Designing a Minibinder for the Arginine-Rich Face of Ribose 5-Phosphate Isomerase B

Arginine sets the tone of this site. Several arginines crowd one helical stretch of the target, offering positive charge and long, flexible side chains, with a few greasy residues set among them. The target is a bacterial ribose 5-phosphate isomerase B, an enzyme that interconverts two five-carbon sugar phosphates. The binder is a 64-residue minibinder built mainly from three helices. All the structures and binding outcomes described here were computed by models; none was measured at the bench.

Target sequence: MAIASDHTGIKLRQLLTTFLRGRGLAVDDLGTDGPDPVDYPDVAASVARAVARGEADAGIVIDGAGIGSAIAANKIRGVRAVMANTETIARYSREHNGANVLTLGATLLSPDEAKAIVTTWLTTPMKEPRYIRRLAKIRDLEEG

Starting binder sequence: NYLLRKFRRLMREFKASDEEKDLELTNSLHSQLVEVIDELEEYDSSEEAKEVVSDFKQLRPRPI

In the starting model, the binder's first helix and the loop after it faced target residues Pro129 to Arg133. Its third helix lay near Arg139 and Arg80, and its C-terminal tail ran past Gly98 to Leu122. Each variant below carried one or more substitutions and was compared with the running best.

The first variant combined Asp55Glu, Phe56Ile and Arg60Glu. On the third helix, binder Asp55 formed a salt bridge with target Arg139, while Phe56 only grazed Ile132. Arg60, in the loop beyond, lay against Ile132. The trio was a poorer predicted binder, so the start remained the running best. The model gave no reliable placement for the variant, and nothing separates the effects of the three changes.

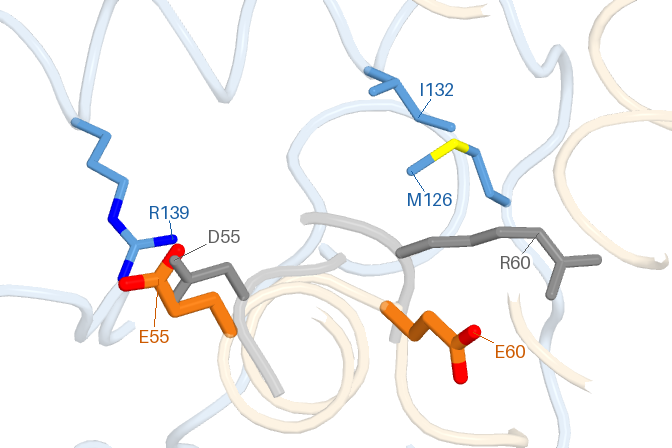
Asp55Glu and Arg60Glu laid onto the earlier design's pose, near target Met126, Ile132 and Arg139, with old side chains in gray, new ones in orange and the target's in blue. In every panel, a dashed line is a polar contact in that particular model; the discussion ignores those that don't recur across predictions.

Next came Asp18Glu, in the loop after the first helix. Asp18 had a salt bridge with target Arg133 and also touched Arg130. Predicted affinity fell, and the substitution was dropped. No dependable pose came with it, but since the charge was unchanged, the longer side chain may have been what fitted badly.

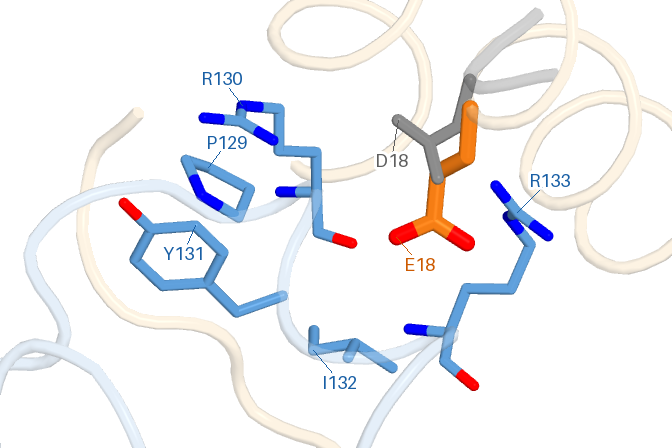
Asp18Glu laid onto the earlier design's pose, beside target Pro129 to Arg133.

Asn27Leu changed the second helix, where Asn27 made only marginal contact with target Pro129. This variant was also a poorer predicted binder, leaving the running best unchanged. With so little contact beforehand and no trustworthy pose afterward, the interface does not explain the result.

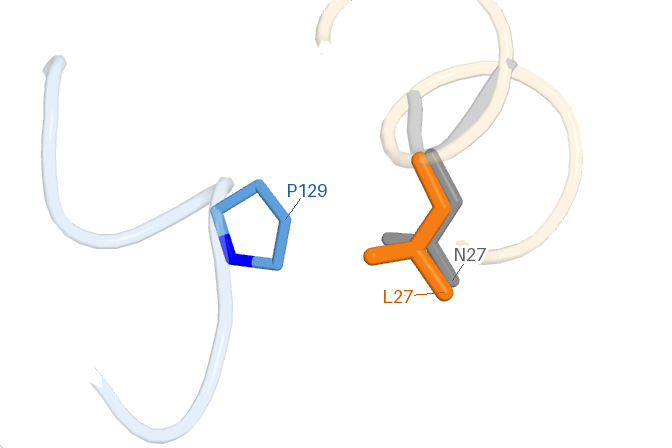
Asn27Leu laid onto the earlier design's pose, near target Pro129.

Ser17Thr fell in the same loop as Asp18, at a position with no lasting contact to the target. Predicted affinity rose, and Thr17 was carried forward. The backbone of Thr17 now hydrogen-bonded to target Arg133, as did that of Lys15. Lys15 moved from Arg133 to Ala136, Phe14 exchanged Pro129 for Arg133, and Asp18 lost its touch on Arg130. Threonine's extra methyl group may have favored this resettled loop.

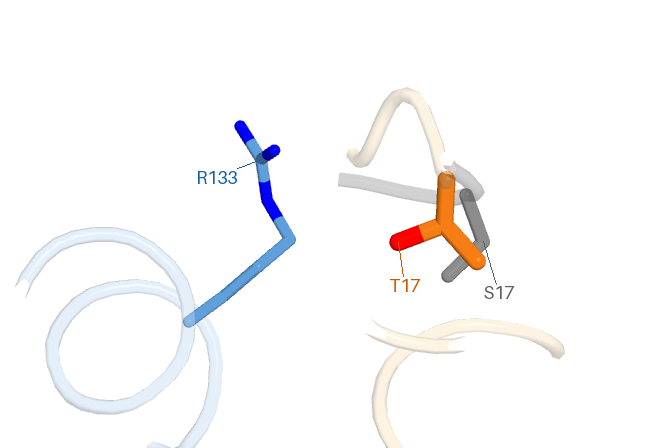
Ser17Thr, with the old binder laid onto the new pose, beside target Arg133.

Gln58Thr turned to the third helix. In the running best, the side chain of Gln58 hydrogen-bonded to the backbone of target Val51 and Ala52 and to Arg139, and it rested on Gly78. Its own backbone bonded to Arg80. The variant was a poorer predicted binder and was set aside. Only the backbone bond to Arg80 survived, probably because threonine is too short to replace glutamine's other contacts.

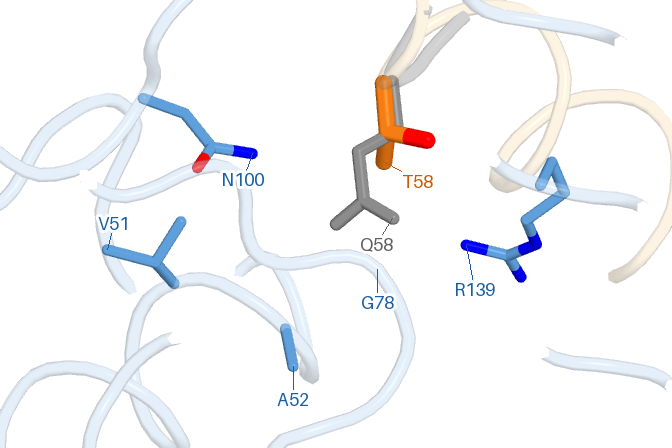
Gln58Thr, with target Val51, Ala52, Gly78, Asn100 and Arg139.

Asp55Ser removed a charge from the third helix, where Asp55 had salt bridges with target Arg77 and Arg139. Predicted affinity was about the same, so Asp55 stayed. Ser55 hydrogen-bonded to Arg139 through both its side chain and its backbone, and Leu59 also reached Arg139, while Ile64 lost Asp57. A small polar group may have partly made up for the missing charge.

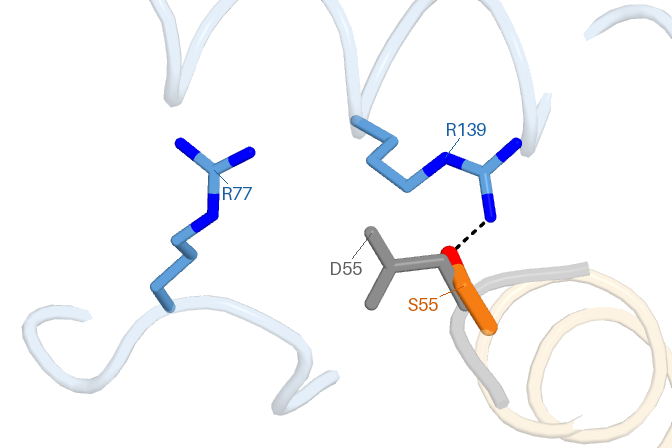
Asp55Ser, with target Arg77 and Arg139.

Gln58Asn returned to the position whose glutamine held Val51, Ala52, Gly78, Arg80 and Arg139. This variant was level with the running best in predicted affinity, and Gln58 was kept. The side chain of Asn58 bonded to the backbone of Gly78 and to Arg80 and Arg139, and the backbone bond to Arg80 remained. Thr17 lost its bond to Arg133. Asparagine carries the same amide as glutamine, which may be why one set of polar contacts could stand in for another.

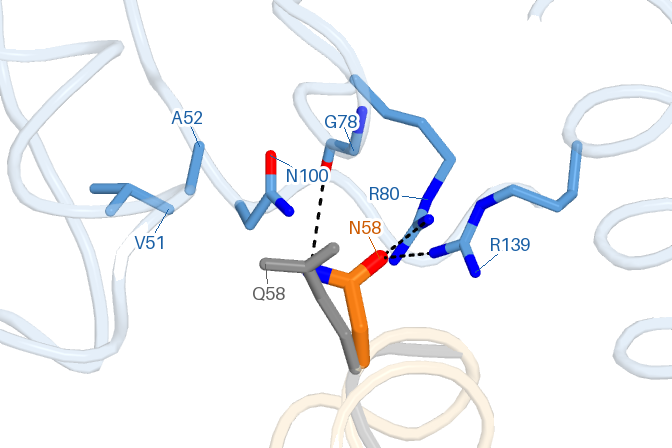
Gln58Asn, with target Val51, Ala52, Gly78, Arg80, Asn100 and Arg139.

Pro61Tyr altered the C-terminal tail, where Pro61 sat against target Gly98. Predicted affinity fell, and proline stayed. Yet Tyr61 touched more of the target: Arg94, Gly98, Thr124, Pro125 and Met126, with side-chain hydrogen bonds to the backbone of Thr124 and Met126. In exchange, Gln58 lost Val51, Arg60 lost Met126 and Ile64 lost Asp57. Giving up proline's rigidity may have cost more than the new contacts returned.

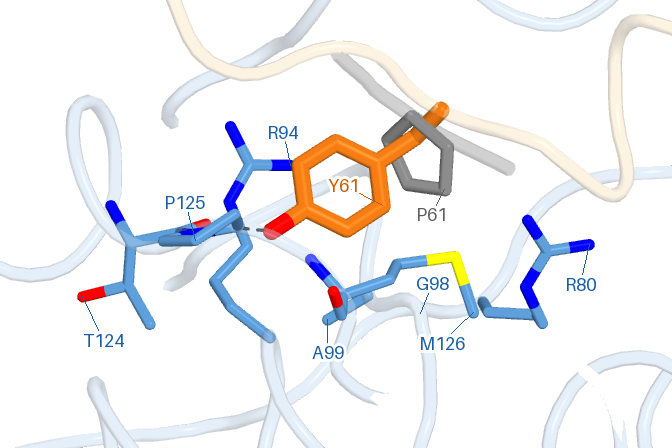
Pro61Tyr, with target Arg80, Arg94, Gly98, Ala99, Thr124, Pro125 and Met126.

Ser54His was made on the third helix, at a serine with no steady contact to the target. The variant was a better predicted binder, and His54 joined Thr17 in the running best. Its side chain hydrogen-bonded to the backbone of target Ala52, although Ile64 lost its contact with Leu25. Histidine's greater size and polar ring plausibly let it reach a partner that serine had not.

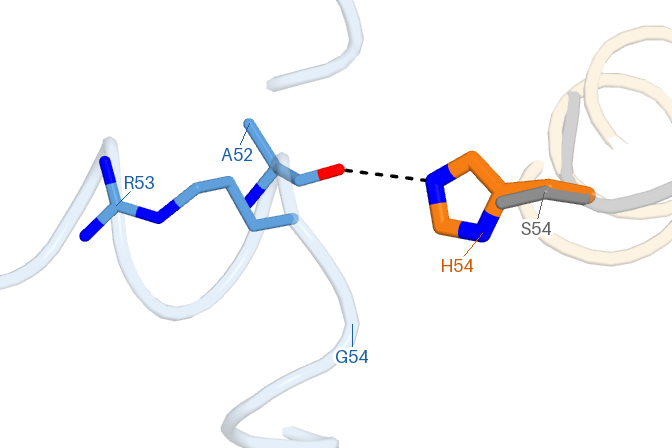
Ser54His, with target Ala52, Arg53 and Gly54.

Another variant joined Met11Phe, Thr17Trp and Thr26Tyr. Met11, on the first helix, only brushed target Ala136; Thr17 held Arg133 through its backbone; and Thr26, on the second helix, lay against Arg130. Predicted affinity fell sharply, and all three were discarded. Three large aromatic rings arriving together may have been too bulky for this surface, but there was no dependable pose to show it, and no way to single one out.

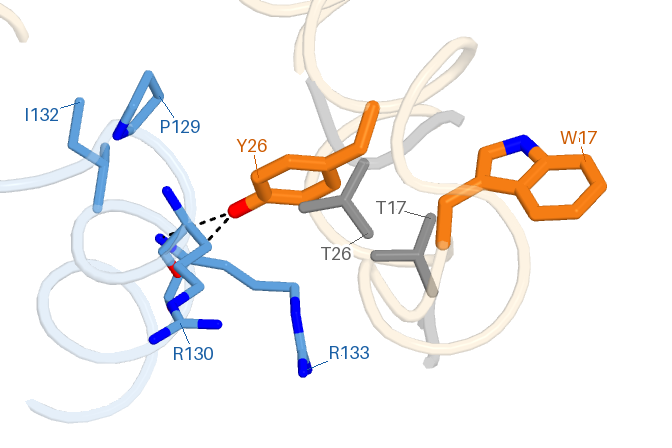
Thr17Trp and Thr26Tyr, with target Pro129, Arg130, Ile132 and Arg133.

Ser31Ala, Gln58Asn and Pro61Gly were then combined. Ser31, on the second helix, had no steady contact, Gln58 held its polar network, and Pro61 met Gly98. The combination was a poorer predicted binder and was not kept. Asn58 kept hydrogen bonds to Gly78, Arg80 and Arg139, but Gly61 touched nothing. Arg62 gained a salt bridge with Asp57, while Leu59 lost Ile132, Arg60 lost Met126 and Pro63 lost Thr123. Glycine's flexibility may have loosened the tail, though the trio cannot be untangled.

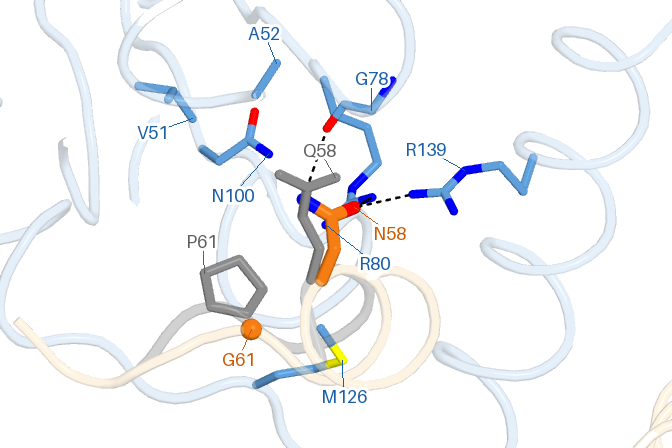
Gln58Asn and Pro61Gly, with target Val51, Ala52, Gly78, Arg80, Asn100, Met126 and Arg139.

Phe14Leu, Glu19Ala and Arg62Glu also came as a set. Phe14, on the first helix, rested on target Ile132 and Arg133. Glu19, in the following loop, formed salt bridges with Arg133 and Arg134 and lay against Arg130. Arg62, in the tail, hardly met Arg94. This was a far poorer predicted binder, and the running best stood. The set removed an aromatic ring and an acid facing arginines, either of which could have mattered, but no reliable pose emerged to help decide.

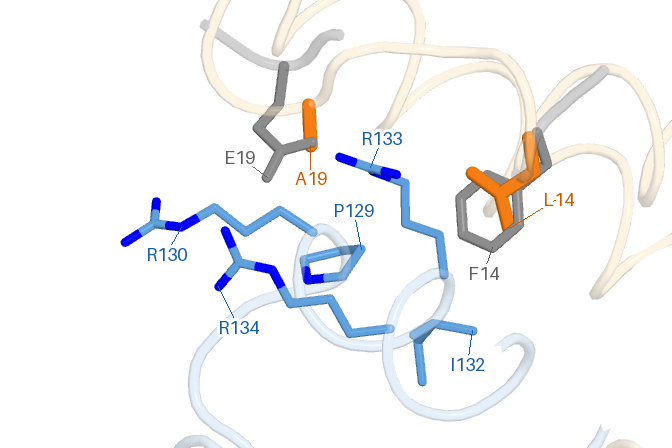
Phe14Leu and Glu19Ala, with target Pro129, Arg130, Ile132, Arg133 and Arg134.

Lys15Val, Leu23Phe and Leu59Val followed. Lys15 had a salt bridge with target Asp140, a backbone bond to Arg133, and contacts with Ala136 and Lys137. Leu23, on the second helix, made slight contact with Arg130, and Leu59, on the third, covered Ile132, Leu135 and Ala136. Predicted affinity dropped steeply, and none was retained. Valine cannot form lysine's salt bridge and fills less space than leucine, but again no trustworthy pose or separate test divides the blame.

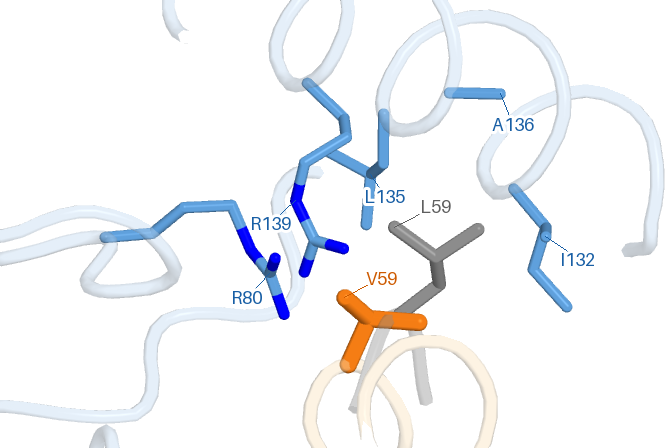
Leu59Val laid onto the earlier design's pose, near target Arg80, Ile132, Leu135, Ala136 and Arg139.

Pro61Leu tried another side chain where proline met Gly98. The variant was a poorer predicted binder, so proline remained. Leu61 touched Arg94, Gly98 and Met126, Arg62 gained a salt bridge with Asp57, and Ile64 regained Leu25. Leu59, however, lost Ile132, Arg60 lost Met126 and Pro63 lost Thr123. As with tyrosine, losing proline's rigidity is a plausible cost.

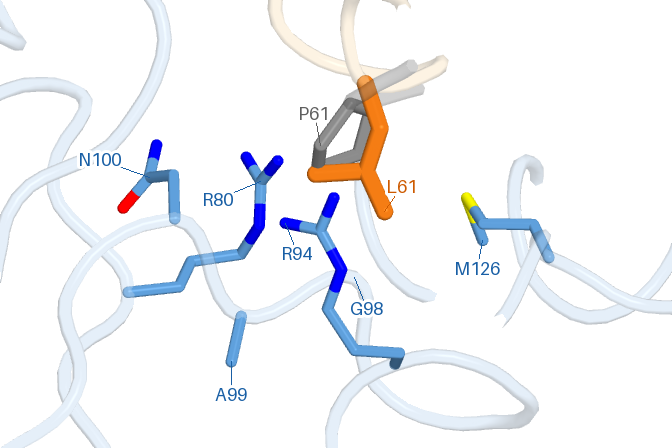
Pro61Leu, with target Arg80, Arg94, Gly98, Ala99, Asn100 and Met126.

Asp55Trp put a large aromatic side chain where Asp55 paired with Arg77 and Arg139. Predicted affinity fell, and Asp55 stayed. Trp55 still lay against Arg139, but both salt bridges were gone. Unlike serine, it formed no hydrogen bond there, which may explain the difference.

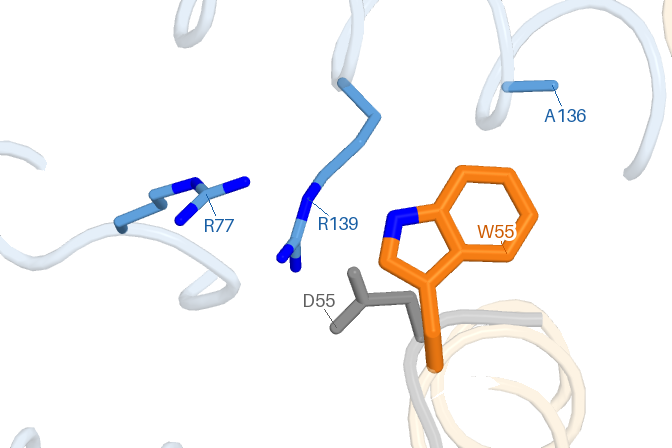
Asp55Trp, with target Arg77, Ala136 and Arg139.

Glu19Asp, Gln58Asn and Arg60Asn were made together. Glu19 held Arg130, Arg133 and Arg134, Gln58 held its polar network, and Arg60 touched Met126 and Ile132. The variant was a better predicted binder, and all three substitutions were carried forward. Asp19 kept every contact of Glu19. Asn58 bonded to Gly78, Arg80 and Arg139, Asn60 kept only Ile132, and Leu23 gained Arg130. Shorter side chains that kept their key polar contacts may have suited the site, but the gain belongs to the trio.

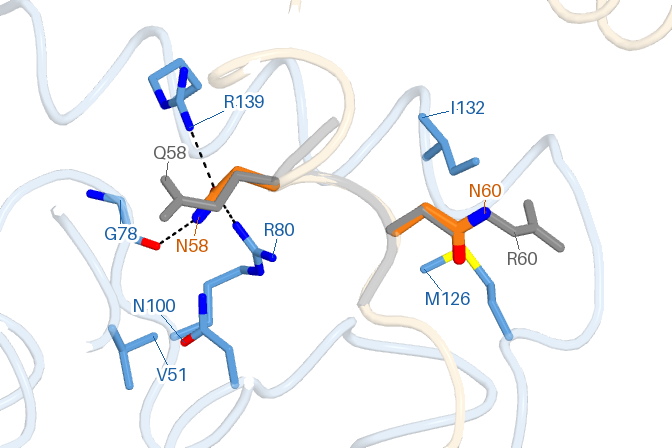
Gln58Asn and Arg60Asn, with target Val51, Gly78, Arg80, Asn100, Met126, Ile132 and Arg139.

That last variant was the overall best, and a far better predicted binder than the start. It carried Ser17Thr, Glu19Asp, Ser54His, Gln58Asn and Arg60Asn.

Final binder sequence: NYLLRKFRRLMREFKATDDEKDLELTNSLHSQLVEVIDELEEYDSSEEAKEVVHDFKNLNPRPI

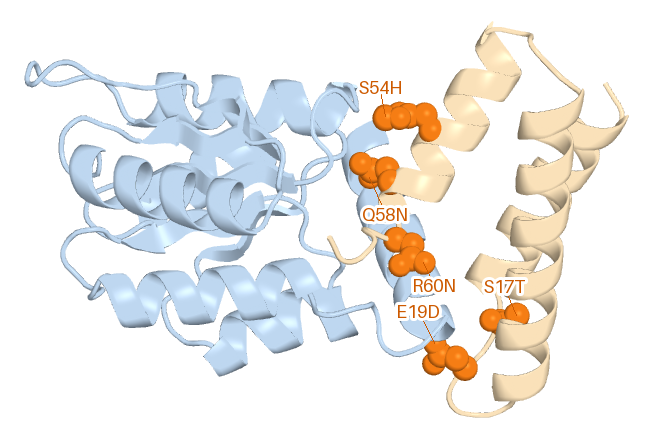
The whole final complex, with the target in pale blue, the binder in pale orange and the side chains that differ from the start as orange spheres.

What does this target want from a binder? Above all, the predictions favor acids facing its arginines. Aspartate suited position 18 better than glutamate, and position 19 kept its salt bridges with either acid. At 55, aspartate and serine were about equal, while tryptophan was poorer, so a polar group that can bond to Arg139 seems to matter more than bulk. Position 58 wants an amide: asparagine matched glutamine when tested alone, and threonine fell short. Histidine at 54 adds a polar reach to Ala52, and threonine at 17 goes with a well-seated loop.

Around Ile132, Leu135 and Ala136, the models rest on Phe14 and Leu59, with Lys15 pairing with Asp140. These are sensible to preserve, though they were replaced only within groups. Position 61 favors proline: tyrosine and leucine were each poorer despite touching more of the target, and glycine was part of a poorer trio. The predictions also advise against leucine at 27, and suggest caution about adding several bulky aromatics at once.